The nanobody covered a mixed patch on a thioredoxin from Methanosarcinaceae: an exposed tryptophan beside the active-site cysteines, a polar loop leading into a short helix, and an extended loop whose backbone was open to hydrogen bonding. Every structure and effect described here came from computational prediction, and none was measured.

Target sequence: MSKMDDLEAIRKKRLQELQRSLEARQYPAEPVVVTDTGFNQFISQYPLVVIDCWAQWCAPCRMLSPTIDQLASELQGKIVFGKLDTDHNPKTAQNMGISSIPTLLVFRQGHLVDRISGALPKQPLLQRLTPFIY

Starting nanobody: QVQLVESGGGLVQAGGSLRLSCAASGYTLSTYSVGWFRQAPGKEREGVAAMISRSGWALYADSVKGRFTISRDKGKNTVYLQMDSLKPEDTATYYCAAFLRSGGRVEVLQWGQGTQVTVSS

Backbone model:
Amino acid sequence: MSKMDDLEAIRKKRLQELQRSLEARQYPAEPVVVTDTGFNQFISQYPLVVIDCWAQWCAPCRMLSPTIDQLASELQGKIVFGKLDTDHNPKTAQNMGISSIPTLLVFRQGHLVDRISGALPKQPLLQRLTPFIY
Amino acid sequence: QVQLVESGGGLVQAGGSLRLSCAASGYTLSTYSVGWFRQAPGKEREGVAAMISRSGWALYADSVKGRFTISRDKGKNTVYLQMDSLKPEDTATYYCAAFLRSGGRVEVLQWGQGTQVTVSS
Repeated sequence: MSKMDDLEAIRKKRLQELQRSLEARQYPAEPVVVTDTGFNQFISQYPLVVIDCWAQWCAPCRMLSPTIDQLASELQGKIVFGKLDTDHNPKTAQNMGISSIPTLLVFRQGHLVDRISGALPKQPLLQRLTPFIY
Repeated sequence: QVQLVESGGGLVQAGGSLRLSCAASGYTLSTYSVGWFRQAPGKEREGVAAMISRSGWALYADSVKGRFTISRDKGKNTVYLQMDSLKPEDTATYYCAAFLRSGGRVEVLQWGQGTQVTVSS
């Protein structure tokens, strides 16, 4: 393999990395507050969306929240996270059949592809979500 | 004046069932969100189930999913908690509460006096 071919491969790889970084910055780095009114638009706005369905009276929901914040930052450009307060947004909870909390809803191209019940630690949650990232 | 009265607690063996009642006077329960909370000795009070006001939609803490069912009888102005497949970990004083949603926070309008549930192994 010639030295010129090696240099071109390195340059192409670096350009692709820069493009991916620039594209990622166009996406939210923090969870978005989602409401009944904005739910359908939000899940269709991005290729891969995860909605954290919570309520203030739910202690495990409050413990999961920092994990969601961390993942939203770490996975910027790969997954857009939203938070839905089910006490204030009962129509979405009802339409999506959310009966237990916390529940994470995973949407790909606006279609529900996974539903995660309970508060998982960060690493198991990341392992569950990683197969959806491409 | 608003009052909430819990009843139906008791001693039951693991795997058994109990039905708790929360009767309201002084206002209509369907106007407010109503929840069941529990507190074991030495622990903080935790929410286990809620029924959202206008919609009547039921939400459960994951720890009781599939075992507890909240329901409402509008004619009796009463909310129930059916507890099945009870475990020793469910042992606690159970409270009903009516609450409002304010500024993204749950504000308890009224607590009941509590009813004891004890689940023996």

Residues are numbered sequentially along each chain, without an antibody numbering scheme. In the starting model, binder F37, A50 and L59 gathered around target W57. The binder's framework residues Y60 and D62 made backbone-to-backbone hydrogen bonds with the loop carrying target S99 and I101, while binder K65 lay against target S100. CDR2 reached the short helix, and CDR3 met target Q56, D87 and H88. Each design added mutations to the running best, initially this starting nanobody.

## Design 1: W57R

On this prediction, W57R in the binder's CDR2 would make binding much weaker. The tryptophan had rested against target A93, Q94, G97 and I98 and hydrogen-bonded to the backbone of I98. With arginine, the complex could not be modelled reliably. Arginine can also donate hydrogen bonds, but a flexible, charged chain was probably a poor substitute for a broad ring at the end of this helix.

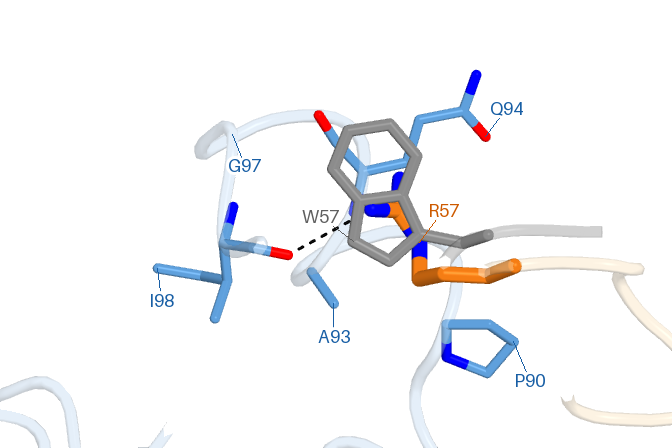
Binder W57R near target A93, Q94, G97 and I98, with the old side chain in gray, the new one in orange and target residues in blue. Throughout, dashed lines are the polar contacts of just the one model drawn; a bond that most other predictions lack is treated as absent in the text.

## Design 2: I52G and G104T

With I52G in CDR2 and G104T in CDR3, predicted binding worsened. Binder I52 had leaned on target D87 and P90, whereas G104 had only grazed target D85 and H88. No dependable arrangement emerged for the variant. Stripping away the isoleucine side chain plausibly left a gap beside the proline, though the effects of the paired mutations could not be separated.

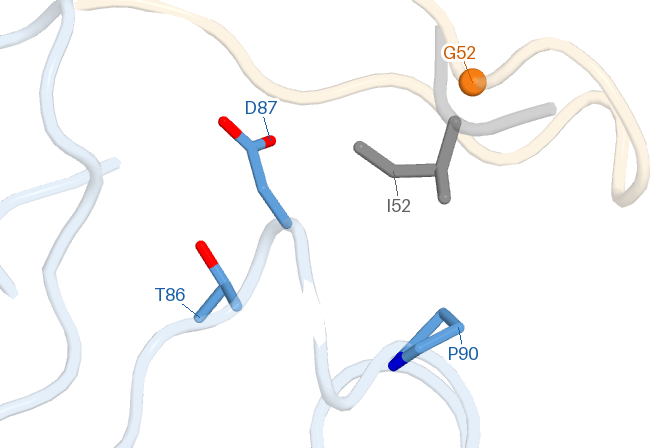
Binder I52G beside target T86, D87 and P90.

## Design 3: W57R and V106L

Upon W57R together with V106L in CDR3, the complex was predicted to form far less readily. Binder W57 had covered the end of the target helix and V106 had touched target Q56, but the variant's placement was uncertain. Since W57R had been similarly costly alone, the leucine evidently did not rescue it.

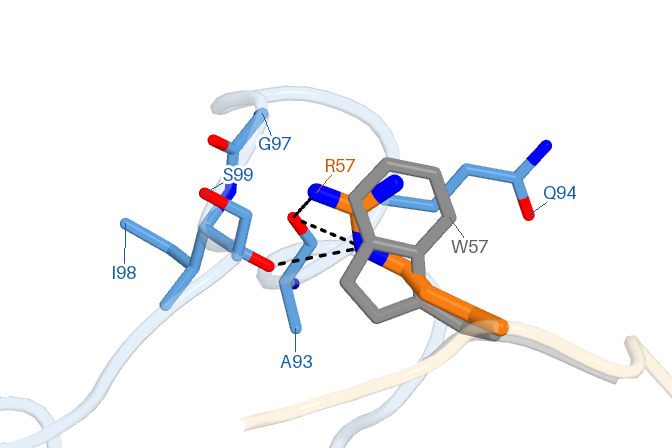
Binder W57R with target A93, Q94, G97, I98 and S99.

## Design 4: R101Y

R101Y in the binder's CDR3 would, by the prediction, weaken binding greatly. The arginine had lain along target D87 and H88 and hydrogen-bonded to the backbone of D87. The tyrosine variant had no trustworthy bound structure. A rigid ring may have been unable to follow this polar loop while keeping a hydrogen bond to it.

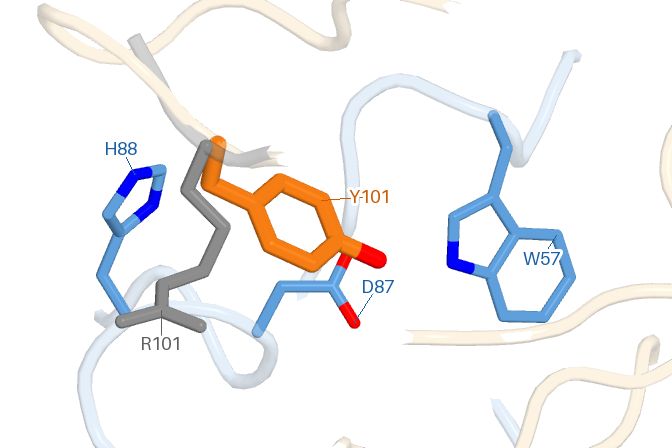
Binder R101Y near target W57, D87 and H88.

## Design 5: W57Y and V106L

The computed verdict on W57Y with V106L was improved binding. Like the tryptophan, binder Y57 sat against target A93 and Q94 and hydrogen-bonded to the backbone of I98. It lost the contact with G97 but added a hydrogen bond to the backbone of A93. Binder L106 kept the valine's contact with target Q56 and also reached target W57.

Both changes made chemical sense: a hydroxyl on a ring can engage exposed backbone, and a longer aliphatic chain can reach an indole. Neither was tested alone, so the credit was shared, although comparison with design 3 clearly favored tyrosine over arginine. This design became the running best.

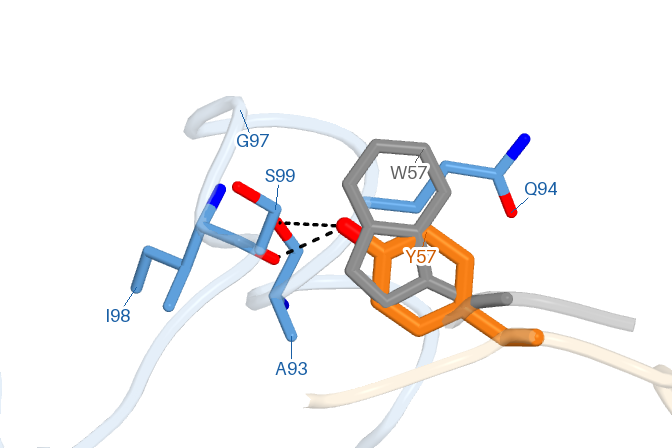
Binder W57Y against target A93, Q94, G97 and I98.

## Design 6: S102T

Upon S102T in CDR3, the modelled complex formed about as readily as before. The binder's serine had just brushed target H88, and the threonine made no persistent contact. So marginal a contact apparently contributed little, and the running best was unchanged.

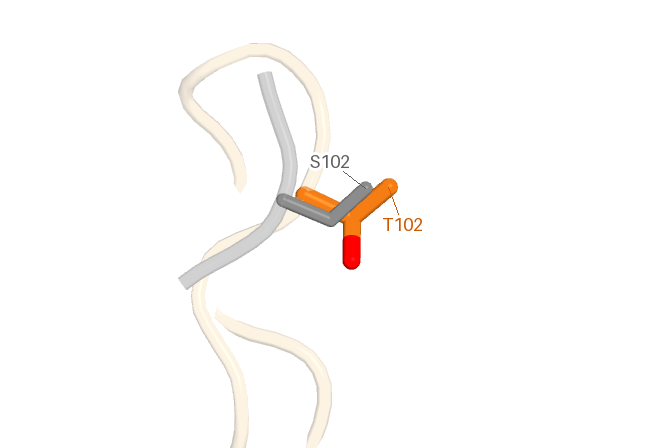
Binder S102T, with no target residue close enough to be drawn.

## Design 7: L59Y and R101T

On this prediction, L59Y in CDR2 with R101T in CDR3 would make binding much weaker. Binder L59 had nestled among target W57, T86, I98 and S99, and binder R101 had hydrogen-bonded to both D87 and H88 of the target. The variant could not be placed with confidence. Tyrosine may have crowded the leucine's niche, threonine may have lost the hold on the polar loop, or both.

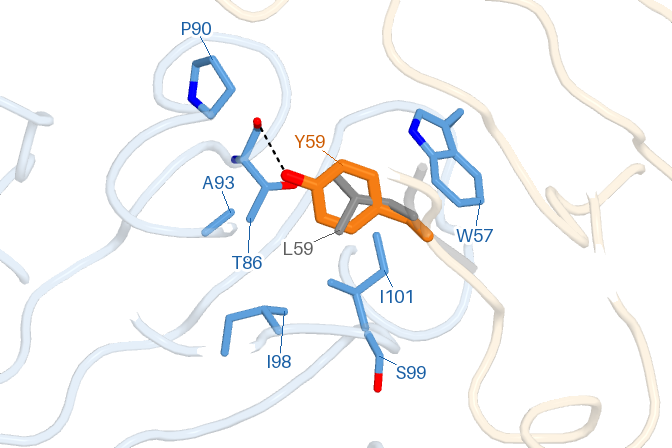
Binder L59Y among target W57, T86, I98 and S99.

## Design 8: S102N

With S102N in the binder, predicted binding held steady. The serine's faint contact with target H88 disappeared, and the asparagine found no lasting partner for its amide. This again suggested a position at the edge of the interface, and the serine stayed.

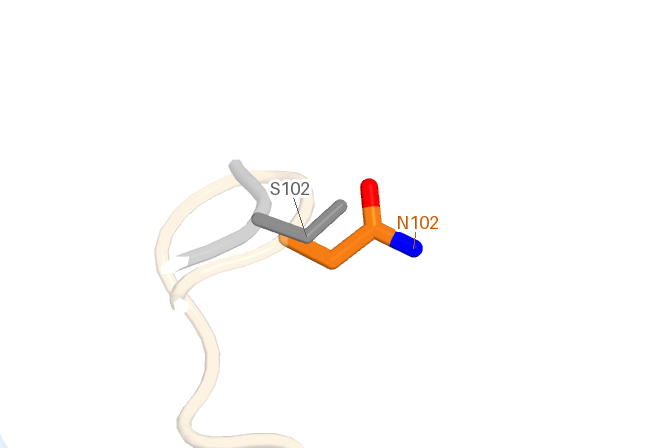
Binder S102N, shown without target residues because none lay near enough.

## Design 9: G103Y

Upon G103Y in CDR3, the complex was predicted to form more readily. The binder's glycine had made no consistent contact, and the tyrosine only skimmed target H88. Elsewhere, binder D62 lost a contact with target S117. These contacts did not explain the gain, though replacing glycine may have limited the loop's flexibility. Y103 was carried into the running best.

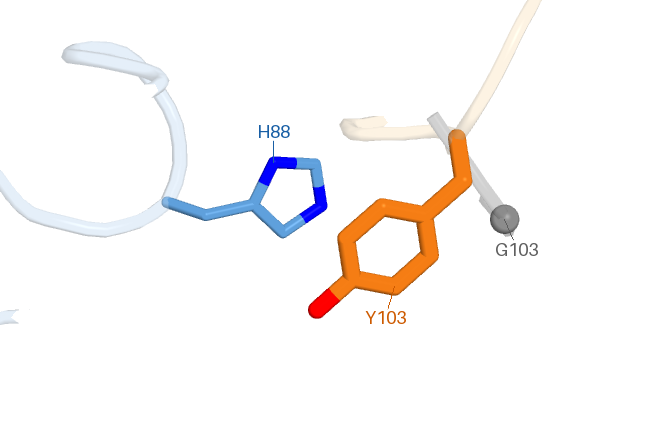
Binder G103Y beside target H88.

## Design 10: S102T

S102T, now next to binder Y103, would make binding essentially no different in the model. Serine and threonine each made only glancing contact with target H88. The extra methyl group seemed to find nothing useful to cover, and it was not kept.

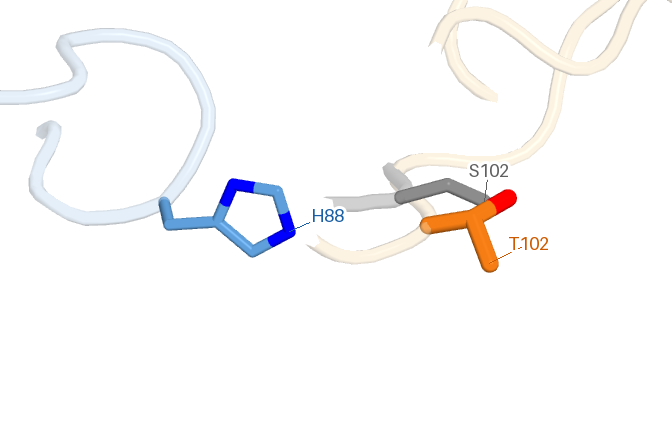
Binder S102T beside target H88.

## Design 11: Y57D

The predicted verdict on Y57D in the binder was sharply worsened binding. The tyrosine had lain against target A93 and Q94 while hydrogen-bonding to the backbone of A93 and I98. Aspartate yielded no reliable complex. It is short, lacks a ring and normally cannot donate a hydrogen bond to a backbone carbonyl. With both charged replacements faring poorly, the site appeared to prefer a neutral aromatic residue bearing a donor.

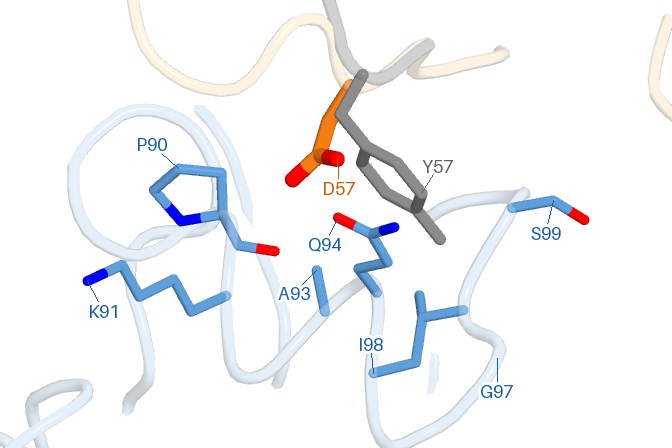
Binder Y57D, laid onto the earlier design's pose, near target A93, Q94, G97 and I98.

## Design 12: R101S and G104T

Upon R101S and G104T, both in CDR3, the modelled complex formed far more readily. Binder S101 no longer lay along target D87 and H88 as the arginine had, yet it still hydrogen-bonded to D87, kept the backbone hydrogen bond to H88, and now touched target Q56. Binder T104, like the glycine before it, hardly met Q56. Between them, binder Y103 gained a hydrogen bond from its backbone to Q56.

The small serine may have let CDR3 settle closer while preserving its polar links, and threonine may have helped shape the loop. Neither mutation was isolated, and both entered the running best.

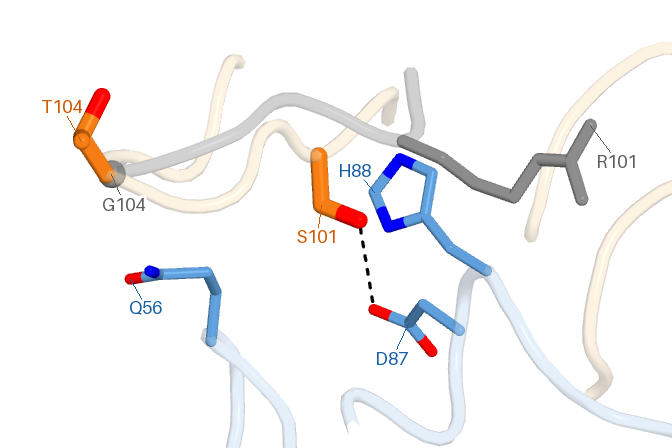
Binder R101S and G104T with target Q56, D87 and H88.

## Design 13: L59W and R105L

On this prediction, L59W in CDR2 with R105L in CDR3 would weaken binding severely. Binder L59 had fitted among target W57, T86, I98 and S99, whereas R105 had scarcely reached target Q56. The variant's binding geometry was unresolved. As in design 7, a bulky ring may have overfilled the leucine's site, but in both designs a second mutation could have been responsible.

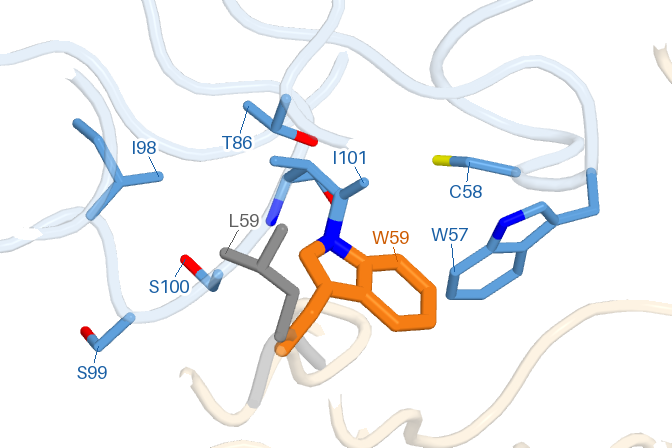
Binder L59W among target W57, T86, I98 and S99.

## Design 14: S55A and S101K

With S55A in CDR2 and S101K in CDR3, computed binding worsened greatly. Binder S55 had touched target P90, and alanine did not maintain that contact. Binder K101 rested against target H88 but lost the serine's contact with Q56 and its hydrogen bonds to D87 and H88. The bond from the binder's Y103 backbone to target Q56 vanished too.

A positive charge near an aspartate was evidently not enough. Since arginine had been accommodated earlier, the lost hydrogen bonds offered a better explanation than length alone, and S55A may also have contributed.

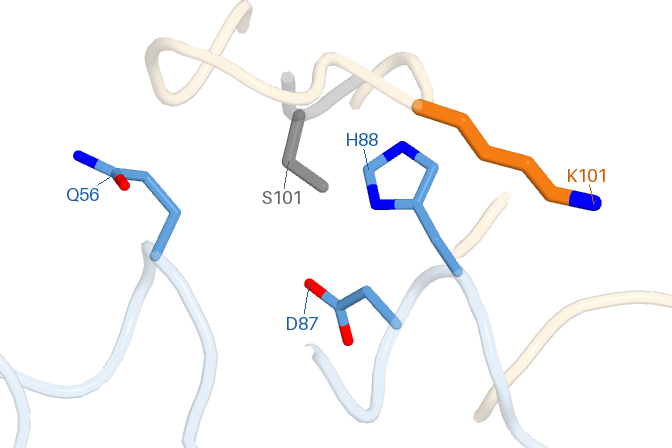
Binder S101K near target Q56, D87 and H88.

## Design 15: Y57D and L106H

Upon Y57D and L106H, the complex was expected to form far less readily. Binder Y57 had engaged target A93, Q94 and I98, and L106 had covered target Q56 and W57. No credible pose was found for the variant. Y57D alone had already caused a large predicted loss, so little could be learned about the histidine.

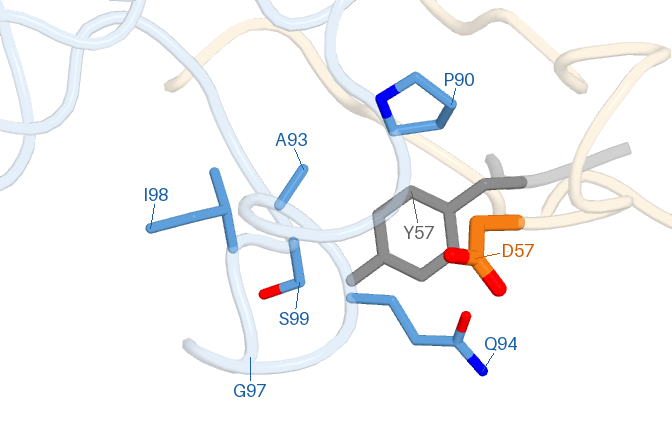
Binder Y57D near target A93, Q94, G97 and I98.

## Design 16: L106P

L106P in the binder's CDR3 would make predicted binding much weaker. Proline kept the leucine's contact with target Q56 but no longer reached target W57. The hydrogen bonds from binder S101 to target D87 and from the binder's Y103 backbone to target Q56 were also lost. Valine had missed the tryptophan too, so these wider losses suggested that proline's constrained backbone had also distorted the loop.

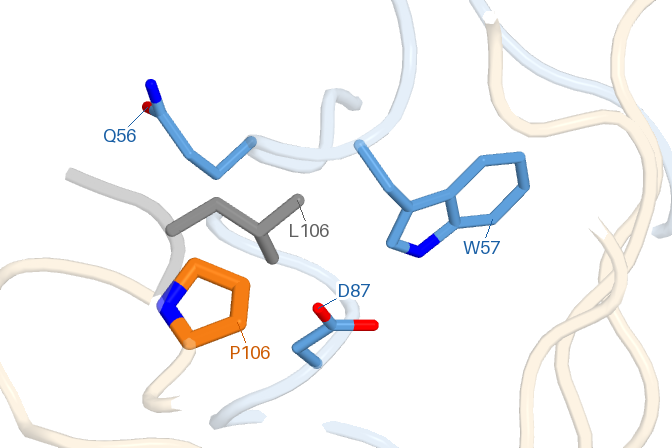
Binder L106P with target Q56, W57 and D87.

## What the target favored

The best design overall was design 12, which carried W57Y, R101S, G103Y, G104T and V106L and was predicted to bind far better than the starting nanobody.

Final nanobody: QVQLVESGGGLVQAGGSLRLSCAASGYTLSTYSVGWFRQAPGKEREGVAAMISRSGYALYADSVKGRFTISRDKGKNTVYLQMDSLKPEDTATYYCAAFLSSYTRLEVLQWGQGTQVTVSS

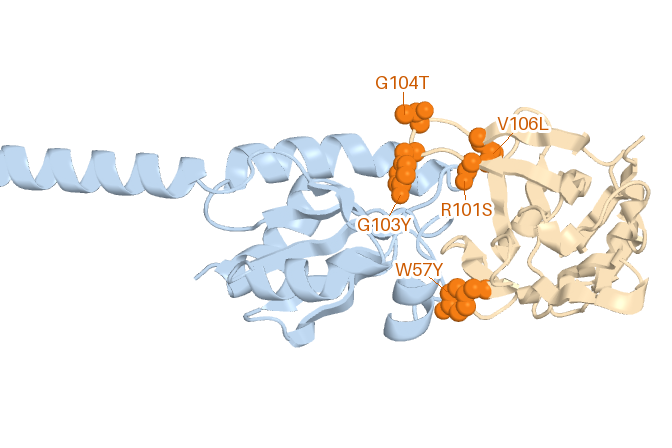
The whole final complex, with the target in pale blue, the binder in pale orange and side chains that differ from the start as orange spheres.

In this confidently modelled complex, target W57 was surrounded by binder F37, A50, L59, F99 and L106, and binder Y103 lay against target V33, W54 and D85. Binder Y60 and D62 still paired with the target backbone at S99 and I101, a feature that no mutation tested directly.

The predictions favored a hydrophobic enclosure for the target's tryptophan, with leucine at binder positions 59 and 106. At the target helix, they favored tyrosine at binder 57 to cover the surface and hydrogen-bond to exposed backbone, with I52 and S55 retained against target P90. Along target Q56, D87 and H88, they favored a CDR3 that kept its hydrogen bonds, best achieved with serine at 101, tyrosine at 103 and threonine at 104. Binder position 102 tolerated each small polar residue tried.

The predictions argued against arginine or aspartate at binder 57, tyrosine at 101 and proline at 106. Less certainly, because they appeared only in paired mutations, they also disfavored large aromatics at 59, glycine at 52, and lysine or threonine at 101.